Changing an antibody Fv against Smed_3545

The binder covers a patch of the UPF0102 protein Smed_3545, from Sinorhizobium medicae, made up of one face of a helix, the loop that follows it and a short neighbouring stretch from earlier in the chain. This surface mixes hydrophobic side chains with charged groups and exposed backbone.

Target sequence: MKAERSDDLKLKALKRGHLAEYRAALCLILKGYRIVAMRYRTRLGEIDIIARRGDLIACVEVKARRSFDDAIFAVSSTAQRRIRAASEVWLSRQGDFHRLSLRYDIVAVMPWRWPRHLTDAF

Starting Fv: VH: EVQLVQSGAEVKKPGSSVKVSCKASGGTFSLAVISWVRQAPGQGLEWMGGIHIYDDETNYAQKFQGRVTITADESTSTAYMELSSLRSEDTAVYYCARLLFRKGFLAIWGQGTLVTVSS VL: NFMLTQPHSVSESPGKTVTISCTRSSGSIGSYSVYWYQQRPGSAPTTVIYRNNKRPSGVPDRFSGSIDSSSNSASLTISGLKTEDEADYYCQSYGNSPLFMVFGGGTKLTVL

Predicted complex (target, then binder):
């Protein structure tokens, strides 16, 4: 079996069953974040992962791609607006909302590599 | 740029109702939190209530519970505050304020609406 | 369920520094955010400090905010006082929801 075909199968597996999101969550936990929500949905948008470290809230877009550069360029302006809208709904419902700061991150999940976390990405 | 423009001054009789409008521009109105605050002549700022547009959730100060109704119309980007059973003590300037989530809930204020209640 | 207490009035000469206090009746001031508003006569309030010590764009850096946990109070400090700073100043905090604002009683600043 060629390495190229194995990478393609692994990428398809990462996209199915939301394995990329679980790997991204593990990456965040190991960096000291607590996972607050997965696939947070509103009528205005969705956030893949909401994670907290102290008073910092990371609103994370997870990308399963062959390379990190592809993951960065995949977040459209429409997706960004939807993520920001959903984050505002989430924030307004927190009892400690007045202390929290939002940050918008990307976690790129690639076959055979540790996830790469880009903070303040958008 | 977020801006709030309120309806004009009103003169009302005791026992009647007033409905003040607050038209928002800028930002996404369906995400807005709008508070209403009044100020009687020579007095301080008094919070009356607020609304979260996303789900029409309202909260009212106990003093005004039963007399105040806060609503919104997303199609016109306008919030409303209606105060019923008016008394002379309700003579005040009524302000709307929009809270900016991503600036730590910083308030942007409307210009105010004078409501005078007299016979 | 808390109150914010401010002095009724303060005065100071141009060029000097004035501090306006805001004392919280219950709960730690350090666990909440404090906002400050300036209101000139006949005008709507404007925000001069948010989240304890941050200035909106356009607010001069001679305005600053601070928190003192030992007295359970916040302070608005105006240095290099100008006659245009003569106004009413209000502190404010939120309750357990952005739909619940609590205002201090206001402080009239006179610049003599």
């Amino acid at each position: 079996m060629k390495a190229e075909r194995s990478d393609d199968l692994k990428l398809k597996a990462l996209k199915r069953g939301h394995l990329a999101e679980y790997r991204a969550a593990l990456c965040l936990i190991l960096k000291g974040y607590r996972i607050v929500a997965m696939r947070y949905r509103t009528r205005l948008g969705e956030i893949d992962i909401i994670a907290r470290r102290g008073d910092l809230i990371a609103c994370v877009e997870v990308k399963a791609r062959r390379s990190f550069d592809d993951a960065i360029f995949a977040v459209s302006s429409t997706a960004q607006r939807r993520i920001r809208a959903a984050s505002e709904v989430w924030l307004s419902r927190q009892g400690d909302f007045h202390r929290l700061s939002l940050r918008y991150d990307i976690v790129a999940v690639m076959p055979w590599r540790w996830p790469r976390h880009l903070t303040d990405a958008f | 740029e977020v801006q709030l423009v309120q309806s004009g001054a009103e003169v009302k009789k005791p026992g009647s109702s007033v409905k003040v409008s607050c038209k928002a521009s800028g930002g996404t109105f369906s995400l807005a939190v709008i508070s209403w605050v009044r100020q009687a002549p020579g007095q301080g700022l008094e919070w009356m209530g607020g609304i979260h547009i996303y789900d029409d959730e309202t909260n009212y100060a106990q003093k005004f519970q039963g007399r105040v109704t806060i609503t919104a119309d997303e199609s016109t980007s306008t919030a409303y505050m209606e105060l019923s059973s008016l008394r002379s003590e309700d003579t005040a300037v009524y302000y709307c304020a929009r809270l900016l989530f991503r600036k730590g809930f910083l308030a942007i204020w409307g210009q105010g609406t004078l409501v005078t209640v007299s016979s | 369920n808390f109150m914010l207490t401010q002095p009724h009035s303060v005065s100071e000469s141009p060029g000097k520094t004035v501090t306006i206090s805001c004392t919280r009746s219950s709960g730690s001031i350090g666990s909440y955010s404090v906002y400050w508003y300036q209101q000139r006569p006949g005008s709507a309030p404007t925000t001069v400090i948010y989240r304890n010590n941050k200035r909106p764009s356009g607010v001069p850096d001679r305005f600053s905010g601070s928190i003192d946990s030992s007295s359970n109070s916040a302070s608005l400090t105006i240095s290099g006082l100008k006659t245009e700073d003569e106004a009413d100043y209000y502190c404010q905090s939120y309750g357990n929801s952005p739909l619940f604002m609590v205002f201090g009683g206001g402080t009239k600043l006179t610049v003599l």

HC and LC mark the binder's heavy and light chains, each numbered sequentially rather than by an antibody scheme. All structures and binding outcomes here are computed predictions, not measurements. Each variant is built on the working design, the best so far, and compared with it.

1. HC F105A: a much better binder, by prediction. The CDR-H3 phenylalanine lies against target L91, S92 and F97, whereas alanine reaches only F97. Meanwhile HC F101 gains contact with target F97, and LC S33 gains a hydrogen bond to target H98. A reasonable inference is that the large ring crowds this spot, and removing it lets its neighbours settle against the target loop. The change is carried forward.

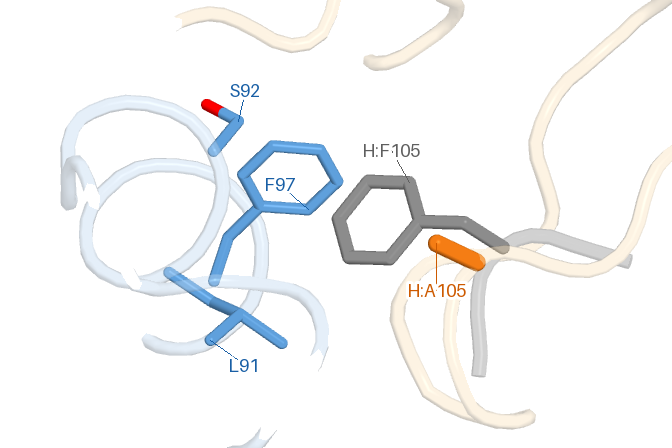
HC F105A, with the old side chain in gray, the new one in orange and target L91, S92 and F97 in blue. Each close-up shows one of several predicted models, with close polar atoms joined by dashes; some don't hold up in repeat predictions, and the text doesn't count them.

2. LC Y94W has a strongly negative predicted binding outlook. In CDR-L3, tyrosine rests on target F97, and the larger tryptophan extends to H98 as well. HC L99 and R102 also gain contacts, but across the interface HC L31 loses target A85 and E88, and HC Y54 loses target T42. Those distant losses may outweigh the local gain in this setting. The working design stays as it is.

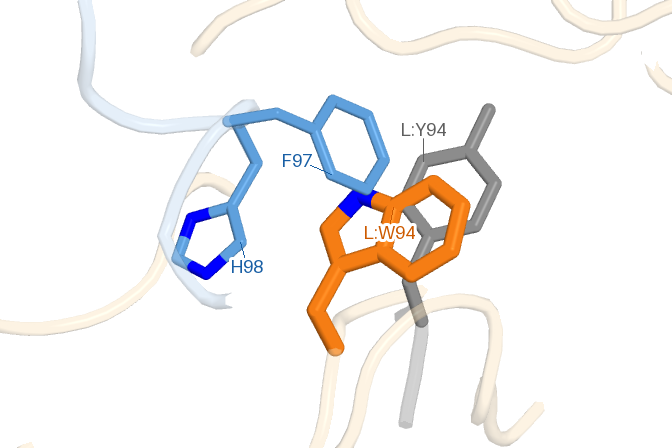
LC Y94W beside target F97 and H98.

3. Judged against the working design, the variant with HC I53V and LC Y94W has a predicted hold that is neither firmer nor looser. Tryptophan again spans target F97 and H98, while HC position 53, in CDR-H2, only grazes target R43 with either side chain. HC S30 gains a hydrogen bond to target R43 and HC E57 a salt bridge to target R93, though some heavy-chain packing is lost. Valine seems to offset the cost of tryptophan alone, presumably indirectly. Neither change is kept.

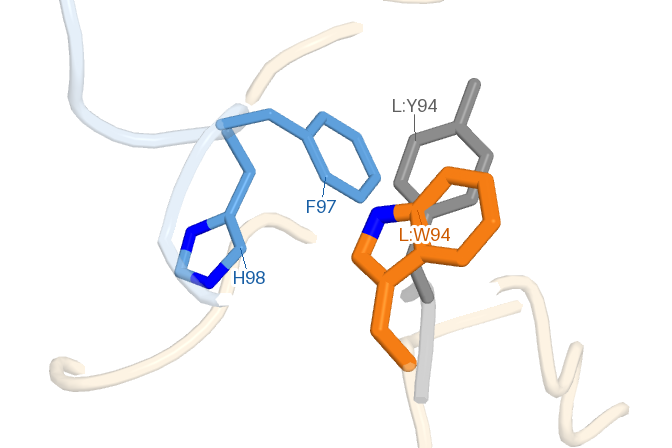
LC Y94W, one of the paired changes, with target F97 and H98.

4. With HC F101L, binding is expected to increase relative to the working design. This CDR-H3 phenylalanine touches target E88, L91, S92 and F97, and leucine retains only S92 and F97. However, HC L99 now meets target F97 in place of HC A105, and LC R51 gains hydrogen bonds to the backbone of target F97 and L100. A smaller hydrophobic side chain may let the target loop sit more snugly, even though HC R102 loses its salt bridge to target E88. Leucine is carried forward.

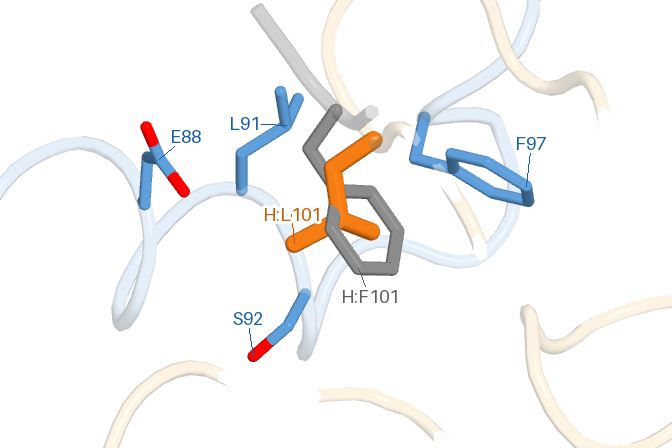
HC F101L among target E88, L91, S92 and F97.

5. HC L31H: no real change in predicted binding. Leucine in CDR-H1 leans on target L44 and A85. Histidine keeps both, adds target E88 and V89, and hydrogen bonds to E88. The extra contacts bring no clear benefit, perhaps because taking polar groups out of water costs about as much as the bond returns. Leucine stays.

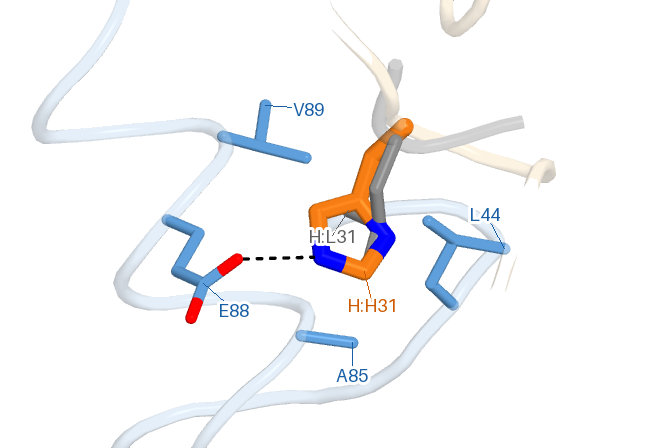
HC L31H with target L44, A85, E88 and V89.

6. For HC H52N with LC Y94W, the predicted binding outlook is slightly positive. In CDR-H2, histidine at this stage simply rests against target S92, while asparagine forms a hydrogen bond to it, a natural pairing for a small amide and a serine. Tryptophan covers target F97 and H98, both of which the tyrosine by now also reaches. The small gain cannot be assigned to either change alone, and both enter the working design.

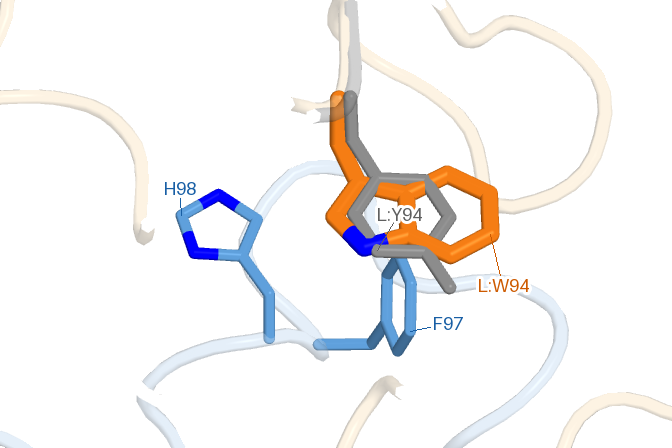
LC Y94W next to target F97 and H98.

7. Against the working design, the variant with HC R102Y and LC W94N is modelled to hold the target far more loosely. The CDR-H3 arginine, although near the like charge of target R84, touches target L102 and hydrogen bonds to its backbone; tyrosine merely brushes target L91. The LC asparagine keeps target F97 but gives up H98. HC Y54 and LC S33 also lose hydrogen bonds. Both changes remove contacts, so either could be responsible, and both are discarded.

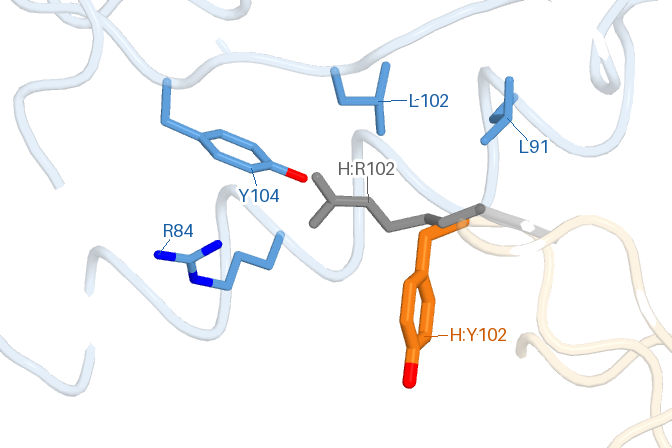
HC R102Y with target R84, L91, L102 and Y104.

8. With LC R51Y, binding is expected to stay level with the working design. The CDR-L2 arginine hydrogen bonds to the backbone of target F97, H98 and L100 and lies along R99. Tyrosine bonds to the backbone of target H98, R99 and L100 and rests against H98 and R99. One way of engaging the loop replaces another, suggesting that the positive charge is dispensable. Arginine remains.

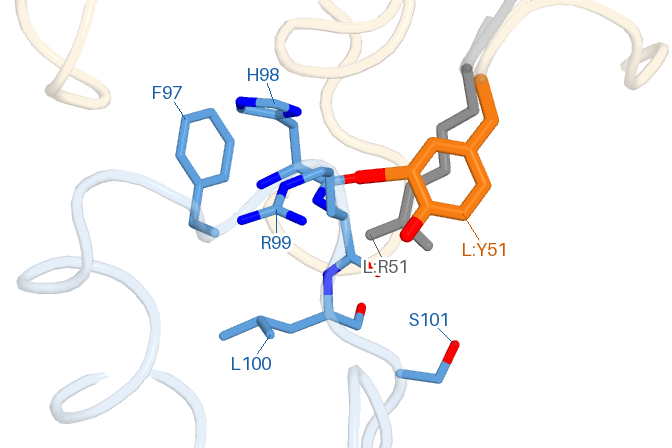
LC R51Y along target F97, H98, R99, L100 and S101.

9. HC L101M: essentially the same predicted binding. Methionine touches target L91, S92 and F97, just as leucine does in the current working design. A flexible hydrophobic side chain of similar size appears to serve equally well, despite some losses elsewhere, including the bond from HC R102 to the backbone of target L102. Leucine is retained.

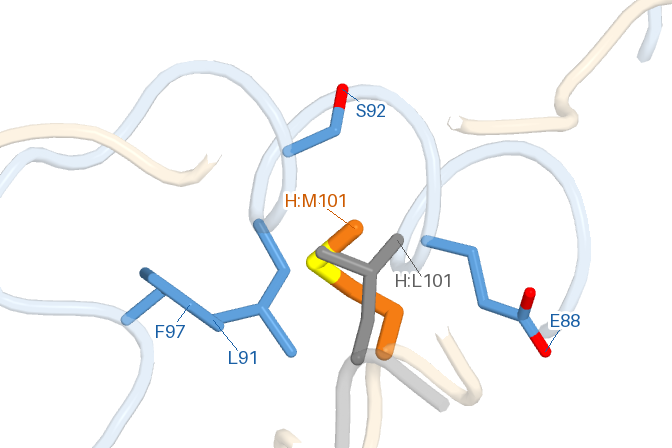
HC L101M near target E88, L91, S92 and F97.

10. For HC Y54S with HC L101V, the computed binding outlook is negative. The CDR-H2 tyrosine lies across target T42, R43, L44 and V89 and hydrogen bonds with R43. Serine keeps only V89 and bonds to target R93 instead, while valine holds target L91 and S92 but falls short of F97. New bonds from HC S30 and I53 to target R43 apparently do not make up for the lost packing, although the two changes cannot be separated. Neither is adopted.

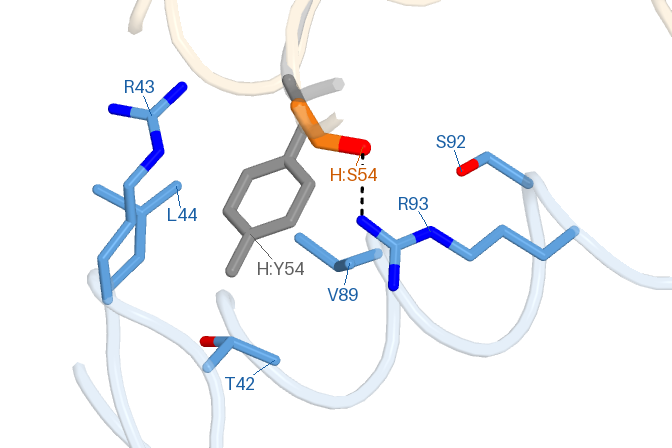
HC Y54S with target T42, R43, L44, V89, S92 and R93.

11. Compared with the working design, the LC R51L variant's predicted hold is about as firm. Leucine's side chain cannot make arginine's hydrogen bonds to the backbone of target F97, H98 and L100, and it only skims H98. Together with the tyrosine variant, this suggests that the position contributes less than its contacts imply. The change is not carried forward.

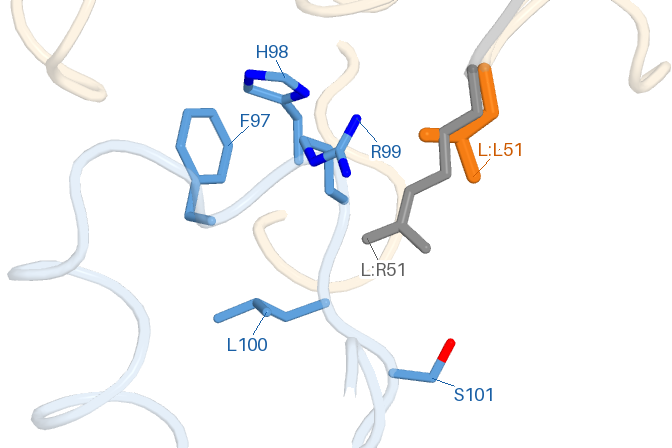
LC R51L beside target F97, H98, R99, L100 and S101.

12. With HC Y54Q, binding is expected to fall sharply relative to the working design. Tyrosine bridges target T42, R43 and L44 to V89 on the helix. With glutamine, the binder cannot be placed reliably on the target, so there are no new contacts to interpret. This single change points to the broad aromatic side chain as an anchor, in keeping with the serine variant. Tyrosine stays.

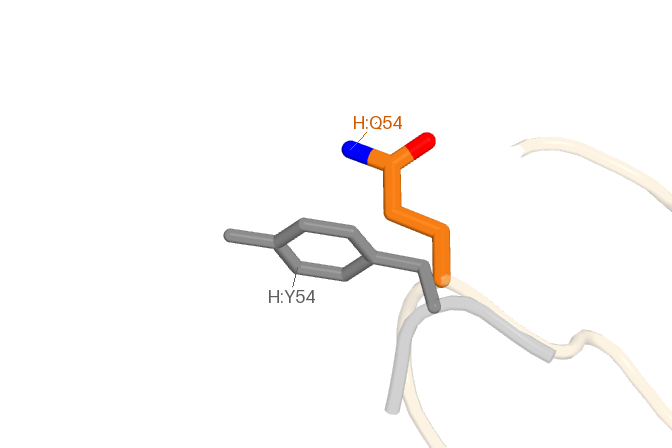
HC Y54Q, with the previous binder superimposed on the variant's pose.

13. LC N96S: no appreciable change in modelled binding. Asparagine and serine alike make only glancing contact with target G95. This CDR-L3 position seems too peripheral for an exchange of small polar side chains to matter, and the working design keeps asparagine.

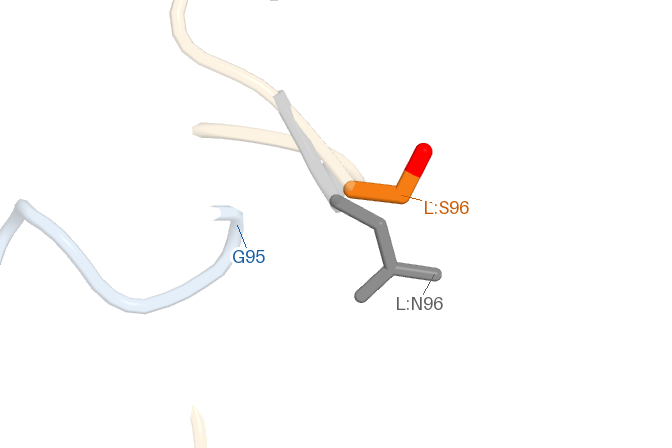
LC N96S near target G95.

14. For HC L101Y with LC Y32F, the predicted binding outlook is strongly negative. The HC tyrosine meets target L91, S92 and F97 as leucine does, and the CDR-L1 ring stays on target H98 without its hydroxyl. Elsewhere, HC R102 regains its salt bridge to target E88, but HC E74 loses its bridge to target R43 and HC L99 leaves target F97. Renewed aromatic crowding at HC position 101 would fit the earlier gain from leucine, though the LC change may contribute. Both are discarded.

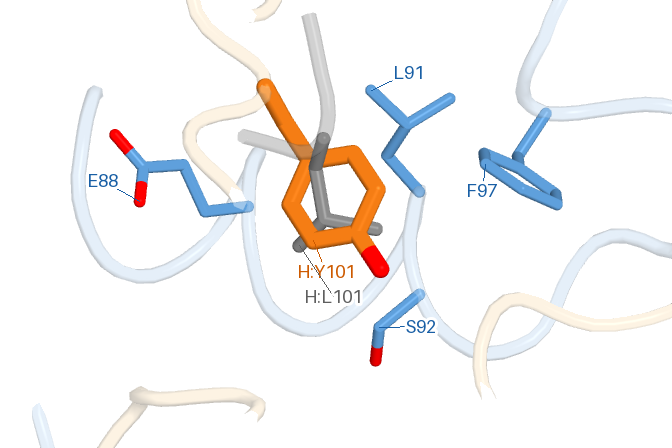
HC L101Y among target E88, L91, S92 and F97.

The best design overall is variant 6, which carries HC H52N, HC F101L, HC F105A and LC Y94W. It is predicted to bind far better than the starting Fv, and its interface is modelled with confidence.

Final Fv: VH: EVQLVQSGAEVKKPGSSVKVSCKASGGTFSLAVISWVRQAPGQGLEWMGGINIYDDETNYAQKFQGRVTITADESTSTAYMELSSLRSEDTAVYYCARLLLRKGALAIWGQGTLVTVSS VL: NFMLTQPHSVSESPGKTVTISCTRSSGSIGSYSVYWYQQRPGSAPTTVIYRNNKRPSGVPDRFSGSIDSSSNSASLTISGLKTEDEADYYCQSWGNSPLFMVFGGGTKLTVL

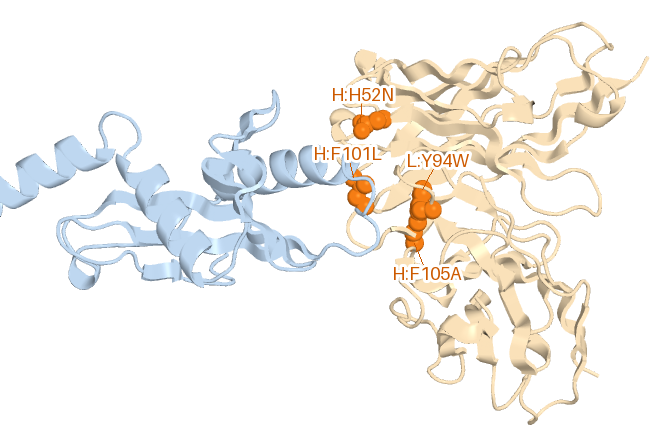
The whole final complex, with the target in pale blue, the binder in pale orange and side chains that differ from the start as orange spheres.

For this target, the predictions favor an aromatic anchor at HC Y54, spanning target T42, R43, L44 and V89, and modest bulk facing target L91, S92 and F97: alanine at HC 105, and leucine or methionine at HC 101. Less certainly, since the evidence comes from paired changes, they favor asparagine at HC 52 bonding to target S92, arginine at HC 102 reaching the backbone of target L102, and an aromatic ring at LC 94 over target F97 and H98. Tryptophan there depends on its setting, faring badly when first introduced alone.

HC 31, LC 51 and LC 96 tolerate the replacements tried, with no predicted gain. The predictions argue against small or flexible polar side chains at HC 54, aromatic rings at HC 101 or 105, and giving up the contacts of HC R102 and LC W94 together.